# Minibinder variants against gamma-glutamylcyclotransferase

The target is gamma-glutamylcyclotransferase from Bacteroidota.

Target sequence: MNSPGVHKLFVYGSLRSGFKSHAYEYISRFFSFVGDAKVNGKLFDLGTYPAGVPSDDENYIIGELYTIKNEPEFAWAIGQLDDYEGVAVESDEVQLYQRGLVDVIINDTKTAAWIYWYMGSVEGKPLIQSGDMIEYLQQKNNPSATSAQ

Starting minibinder sequence: MSPRTRELLAILKIVEKELKAAFRILRKLRHQGADPGAIAAALIAVQESKHRLREVQRALAAQ

Modelled complex:
Amino acid sequence: MNSPGVHKLFVYGSLRSGFKSHAYEYISRFFSFVGDAKVNGKLFDLGTYPAGVPSDDENYIIGELYTIKNEPEFAWAIGQLDDYEGVAVESDEVQLYQRGLVDVIINDTKTAAWIYWYMGSVEGKPLIQSGDMIEYLQQKNNPSATSAQ
Amino acid sequence: MSPRTRELLAILKIVEKELKAAFRILRKLRHQGADPGAIAAALIAVQESKHRLREVQRALAAQ
């Protein structure tokens, strides 16, 4: 019997298409965009990177759903993303993210996908109420014209 | 196993460690909010290590 593993990926931070990052260029090589989507969770601003954490309430993280183009390549493709996010690090490095399975809501239906959850403390960090990192950064980067930064 | 294949497998281990180290540097710089130039240099190092990995893999496949 085949291993019917999950070959979808939900991204909400620097891996999203709107960031135009080198990491997104990697994703577009191995994965196909399925659509805009959301998951139950809370999104926090850590200053230099986002922190998505699971939530039991009605908070959502806005992101994008992707699926592998070529299933035999999934293990290699996701392994490089694991290295990029730091999922399996040496004992002298602090692991900041864990890959896990989540139900992704897309077009009012649910499907399983992989997500990178932040493992550190979010105490005292700003909650991104919309759950949308791109929208948040656009607002943050476009403050009143008189802001001195 | 041929001596050439054994040599290539040893090189593979070295290149795999180099790639892991390059990713570690990239993660550190990303999380520190380093300037774009430092991030770009770390990405180049990752890409160079991936290139070397592919070369060793091709050489192994030719065995």
């Amino acid at each position: 019997m085949n291993s019917p593993g999950v070959h979808k990926l939900f991204v909400y931070g620097s891996l999203r298409s709107g960031f135009k990052s080198h990491a997104y260029e990697y994703i577009s090589r191995f994965f196909s965009f399925v659509g805009d989507a959301k998951v139950n969770g809370k999104l926090f601003d850590l200053g230099t990177y986002p922190a998505g954490v699971p939530s039991d309430d009605e908070n959502y993280i806005i992101g994008e759903l992707y699926t592998i183009k070529n299933e035999p390549e999934f293990a290699w493709a996701i392994g490089q993303l694991d290295d990029y996010e730091g999922v399996a690090v040496e004992s002298d490095e602090v692991q900041l993210y864990q890959r896990g399975l989540v139900d992704v809501i897309i077009n009012d239906t649910k499907t399983a996908a992989w997500i990178y959850w932040y493992m550190g403390s979010v105490e005292g960090k700003p909650l991104i109420q919309s759950g949308d990192m791109i929208e948040y950064l656009q607002q943050k980067n476009n403050p009143s014209a008189t802001s001195a930064q | 196993m041929s001596p050439r294949t054994r040599e290539l497998l040893a090189i593979l281990k070295i290149v795999e460690k180099e790639l892991k180290a390059a990713f570690r540097i990239l993660r550190k710089l990303r999380h520190q909010g380093a300037d774009p130039g430092a991030i770009a240099a770390a990405l180049i190092a990752v890409q160079e290590s991936k290139h070397r990995l592919r070369e060793v893999q091709r050489a192994l496949a030719a065995q």

Every structure and binding outcome described here comes from computation rather than measurement.

## F23H + H31R

What F23H + H31R produces is much weaker predicted binding than the starting design, which serves as the initial baseline. In the binder's first helix, F23 rests against target D83 and Y84, while H31 lies against target Y49 and L96 and forms a backbone hydrogen bond to target T48. The mutant cannot be placed reliably on the target, and the loss cannot be assigned to either mutation. Neither is kept.

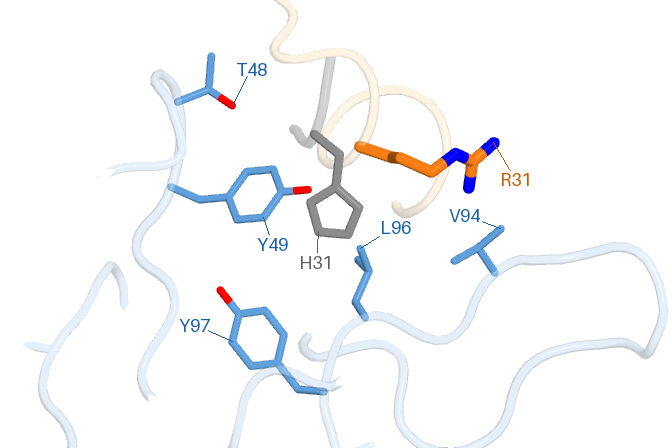
H31R beside target T48, Y49, V94, L96 and Y97, with the old side chain in gray, the new one in orange and target residues in blue. Each close-up shows one of several predicted models, with close polar atoms joined by dashes; the description keeps to bonds found in a majority of the models.

## K20T + R30P

When K20T + R30P is introduced, the modelled complex is far weaker. In helix 1, K20 forms a salt bridge with target D83, and R30 pairs with target E85 while hydrogen bonding to the side chain and backbone of target Y84. No dependable binding mode emerges for the mutant. Both positive charges are gone, and proline may also distort the helix. The baseline stands.

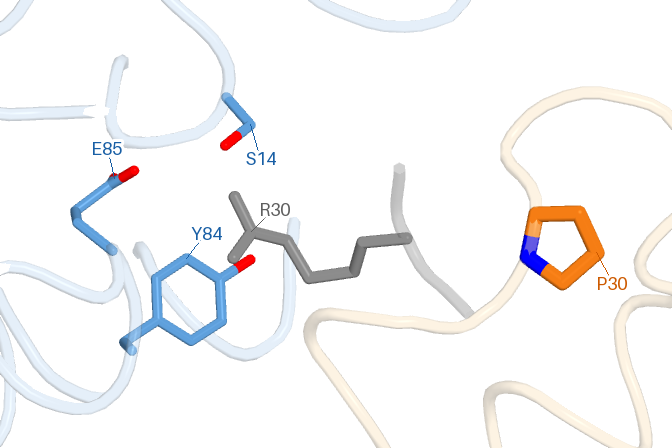
R30P, superimposed on the baseline pose, with target S14, Y84 and E85.

## R30W + K50Y

In summary, R30W + K50Y is a large predicted setback. Tryptophan cannot reproduce the salt bridge from binder R30 to target E85, and tyrosine replaces a helix 2 lysine that hydrogen bonds to target Q80. The bulky rings may fit these polar sites poorly, but the mutant's placement is too uncertain to tell. Both mutations are discarded.

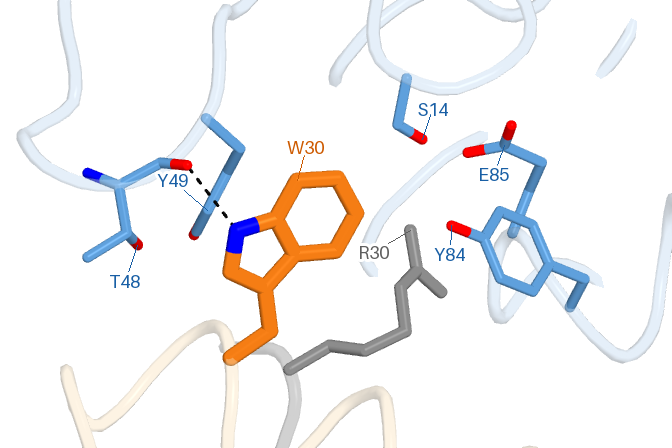
R30W with target S14, T48, Y49, Y84 and E85.

## K50Q

In the computational screen, K50Q is predicted to strengthen binding greatly. Glutamine preserves the hydrogen bond to target Q80 and now leans against target W76. Elsewhere, binder R54 gains a salt bridge with target E73, while binder R24 loses its contact with target E93. A shorter, neutral amide plausibly sits better beside the tryptophan ring and lets helix 2 settle against the target. K50Q enters the baseline.

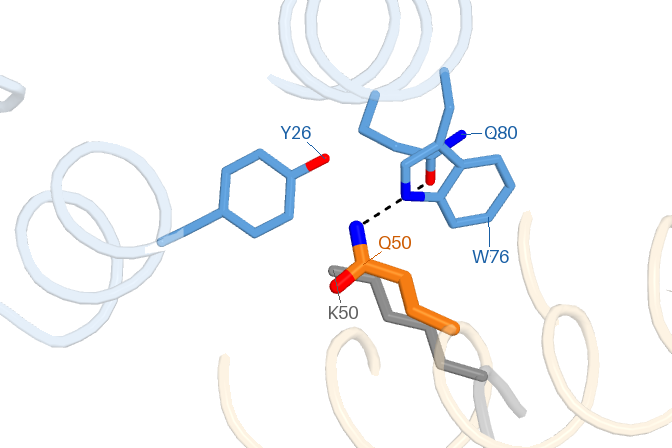
K50Q with target Y26, W76 and Q80.

## K20L

The model output for K20L is severely impaired binding. Binder K20 lies along target D83 and pairs with its carboxylate, whereas the leucine mutant has no well-defined position on the target. Leucine offers hydrocarbon surface but no charge, so this single mutation suggests that the salt bridge is important. K20 is retained.

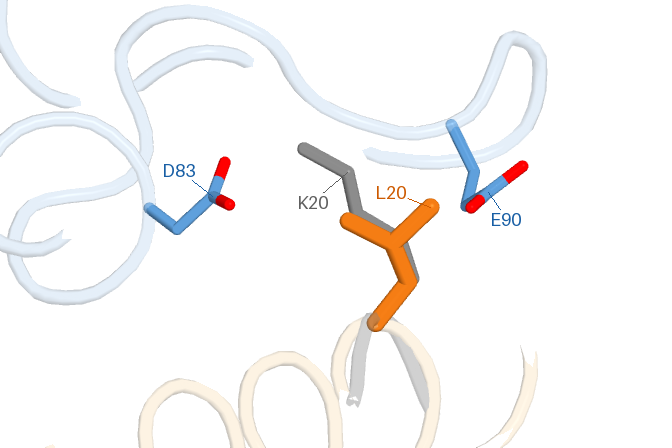
K20L, superimposed on the baseline pose, with target D83 and E90.

## A40I + L43Y

A40I + L43Y yields tighter predicted binding. In helix 2, A40 only grazes target H22, and the larger isoleucine makes fuller contact. Tyrosine at binder position 43 keeps the leucine's contact with target H22 and extends to target A23. Binder R24 also regains its salt bridge with target E93. Better filling of the space around target H22 is a likely explanation, although the contributions of the two mutations are not separated. Both are carried forward.

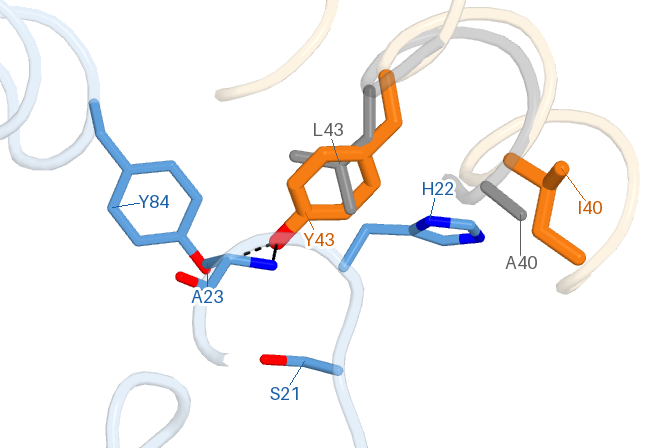
A40I and L43Y with target S21, H22, A23 and Y84.

## F23W + Y43H

With F23W + Y43H in place, the modelled complex is about as tight as the baseline. Binder W23 retains the phenylalanine's contacts with target Q80, D83 and Y84, reaches target Y26 and hydrogen bonds to Q80. Binder H43 stays against target H22 and A23 and adds a hydrogen bond to Y26, while binder Q47 gains one to target E25. These additions bring no clear benefit, perhaps because the new bonds merely replace bonds to water. The baseline is unchanged.

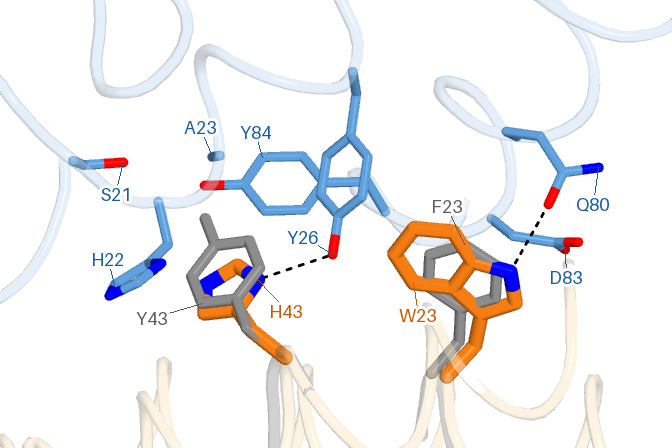
F23W and Y43H with target S21, H22, A23, Y26, Q80, D83 and Y84.

## K20H

K20H amounts to a major predicted setback. Histidine scarcely reaches target D83, and the lysine's salt bridge disappears. Packing is also lost between binder R24 and target E93, and between binder Y43 and target A23. Histidine is shorter than lysine and mostly uncharged at neutral pH, so this result, like K20L, points to a need for a long, positive side chain. The mutation is dropped.

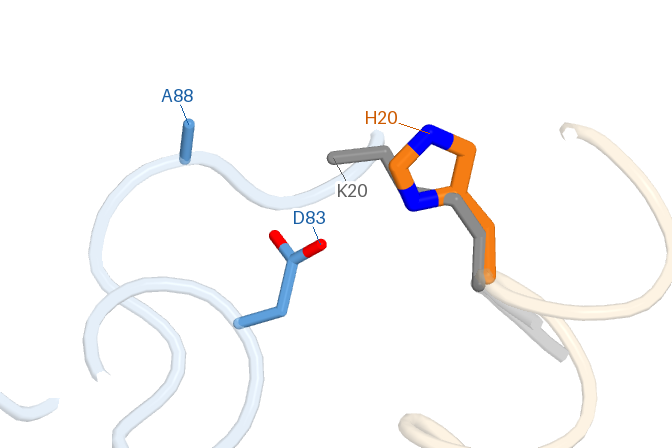
K20H with target D83 and A88.

## L26N + L53V

The screen predicts that L26N + L53V strengthens binding. In helix 2, valine maintains the leucine's contact with target W76. In helix 1, asparagine gives up most of the leucine's contact with target Y84. Binder R30 also loses its salt bridge with target E85 and its hydrogen bond to the Y84 side chain, and binder R24 no longer nestles against target E93. These contact changes do not explain the gain. Both mutations join the baseline.

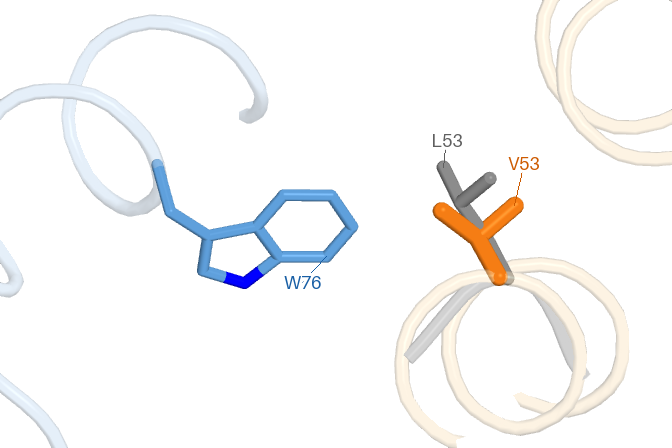
L53V with target W76.

## R30I

For R30I, the model reports strongly impaired binding. Isoleucine still touches target Y84 but cannot supply the arginine's hydrogen bond to that residue's backbone. A contact gained between binder Y43 and target A23 does not compensate. Because the baseline already lacks the salt bridge to target E85, the backbone hydrogen bond, or the positive charge near an acidic surface, is probably what matters. R30 stays.

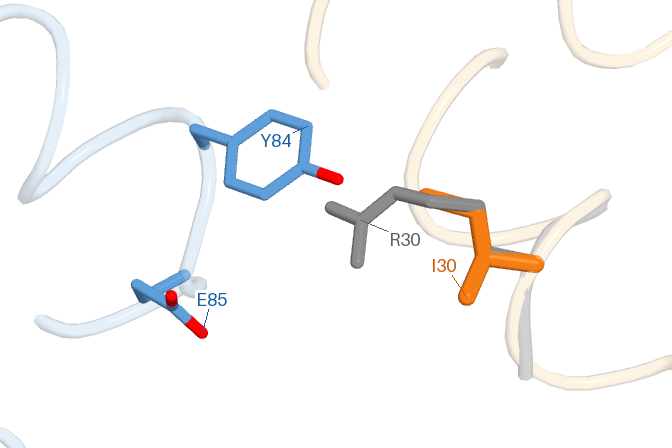
R30I with target Y84 and E85.

## H31R + Y43E

What H31R + Y43E produces is essentially unaltered predicted binding. Binder R31 keeps the histidine's contacts with target Y49 and L96, and adds a salt bridge with target E93 and backbone-mediated hydrogen bonds with target T48 and V94. Binder E43 still meets target H22 but lacks the tyrosine's current contact with target Y84, and binder I40 loses its hold on H22. Gains on one helix may offset losses on the other. The tolerance of H31R here hints that F23H drove the earlier loss, though the backgrounds differ. Neither H31R nor Y43E is adopted.

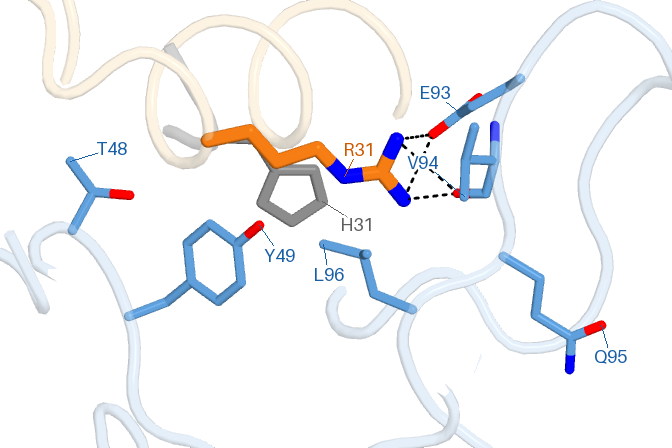
H31R with target T48, Y49, E93, V94, Q95 and L96.

## Y43I + Q50V

When Y43I + Q50V is introduced, the complex is predicted to be much weaker. Binder Y43 lies against target H22 and Y84, whereas isoleucine makes no lasting contact. Binder V50 remains beside target W76 but cannot form the glutamine's hydrogen bond to target Q80. Binder K20 also loses its packing against target D83. Either mutation, or both, could be responsible, and the baseline stands.

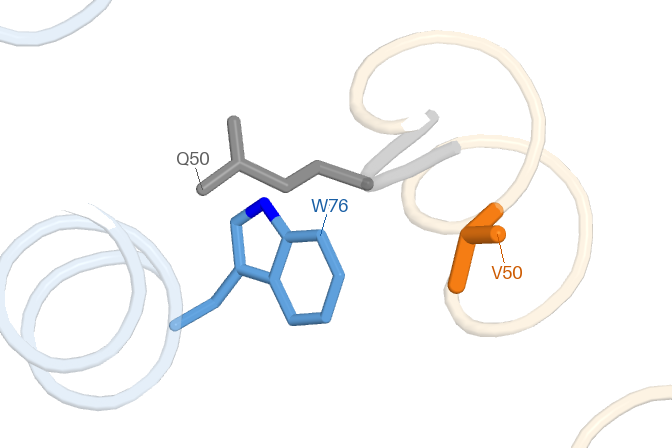
Q50V with target W76, the baseline binder superimposed on the mutant pose.

## F23S + R27H

Overall, F23S + R27H is a large computed setback. In the baseline, binder F23 covers target Q80, D83 and Y84. Binder R27, a helical turn away, hydrogen bonds to the backbone of target D83, runs along Y84 and G86, and pairs with E93. The mutant has no trustworthy bound arrangement. Serine lacks the ring and histidine lacks the arginine's reach, so each could undermine this central patch. Neither is kept.

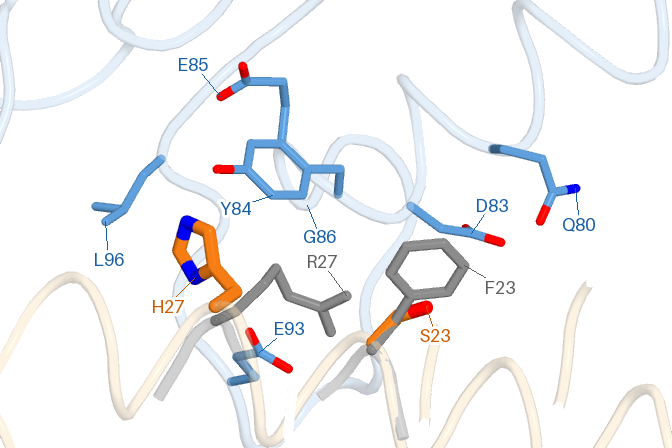
F23S and R27H, superimposed on the baseline pose, with target Q80, D83, Y84, E85, G86, E93 and L96.

## R54D

In the screen, R54D is predicted to weaken binding sharply. R54, in helix 2, forms a salt bridge with target E73 and rests against target W76. With aspartate there, the binder cannot be positioned with confidence. A short, negative side chain would be expected to forfeit both interactions and may repel E73. R54 is retained.

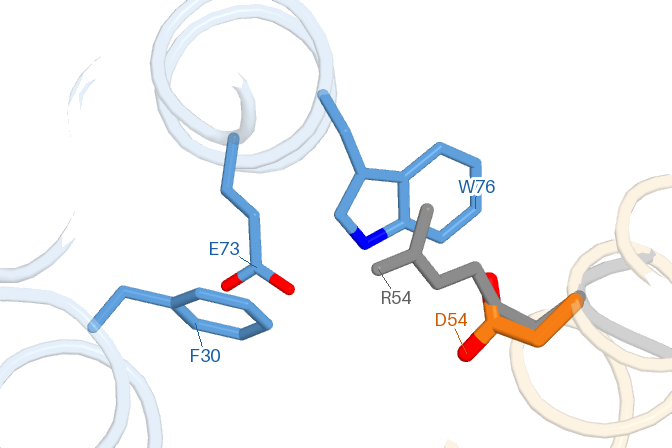
R54D, superimposed on the baseline pose, with target F30, E73 and W76.

## L19S + R30V

The model output for L19S + R30V is greatly impaired binding. L19, in helix 1, only brushes target W76 and Q80, while binder R30 hydrogen bonds to the backbone of target Y84. No reliable complex is obtained. Valine, like isoleucine, cannot make that bond, which may suffice to explain the result, although serine could also destabilize the helix. Both mutations are set aside.

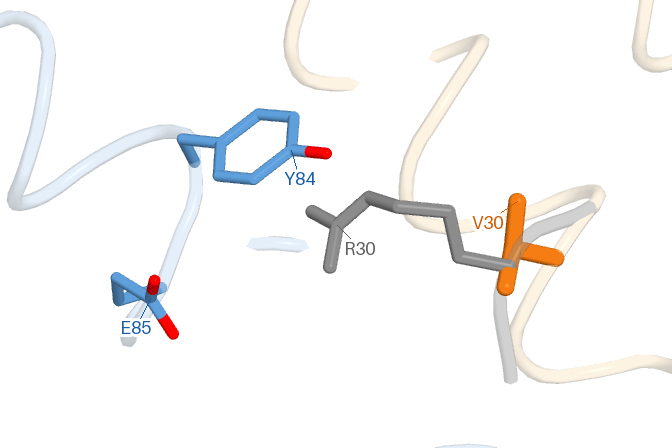
R30V with target Y84 and E85.

## R27Y + R30M

R27Y + R30M gives far weaker predicted binding. The mutant lacks the arginines that hydrogen bond to the target backbone at D83 and Y84, as well as the charge that pairs with target E93, and its placement is unresolved. Both replacements are sizeable, suggesting that bulk alone cannot stand in for the charged, hydrogen-bonding tip of arginine. The baseline is unchanged.

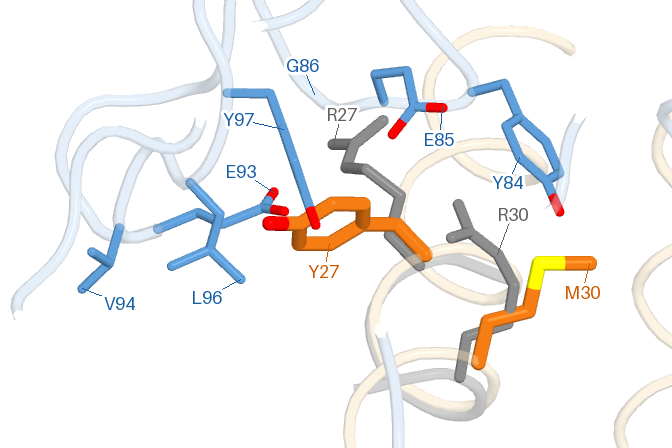
R27Y and R30M, superimposed on the baseline pose, with target Y84, E85, G86, E93, V94, L96 and Y97.

## L26N + A40I + L43Y + K50Q + L53V

The best design overall combines these five mutations. Its predicted binding is far stronger than that of the starting design, and its interface is modelled with confidence.

Final sequence: MSPRTRELLAILKIVEKELKAAFRINRKLRHQGADPGAIIAAYIAVQESQHRVREVQRALAAQ

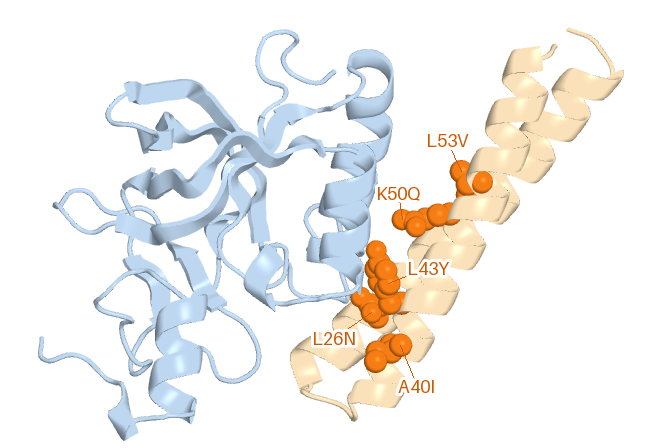
The whole final complex, with the target in pale blue, the binder in pale orange and side chains that differ from the start as orange spheres.

The predictions favor a first helix that presents long, positive side chains to the target's acidic stretch from D83 to E93. Binder K20 pairs with target D83, binder R24 with target D92 and E93, and binder R27 with target E93, while the arginines at 27 and 30 also hydrogen bond to the target backbone. Binder position 23 suits a large aromatic residue, phenylalanine or apparently tryptophan, against target Q80, D83 and Y84. Binder position 31 appears to accept histidine or arginine against target Y49 and L96.

On the second helix, the predictions favor glutamine at 50, touching target W76 and hydrogen bonding to Q80, and arginine at 54, opposite target E73. Binder V53 and Q57 complete the packing around target W76, with V53 favored in combination with binder N26. Binder I40 and Y43, favored as a pair, cover target H22.

The clearest changes to avoid in the binder are removing the charge at 20, placing a hydrophobic residue at 30 and reversing the charge at 54. Shrinking F23, replacing R27 and putting branched aliphatic residues at 43 and 50 are also disfavored, though that evidence comes only from double mutants. Additional contacts alone do not guarantee better predicted binding.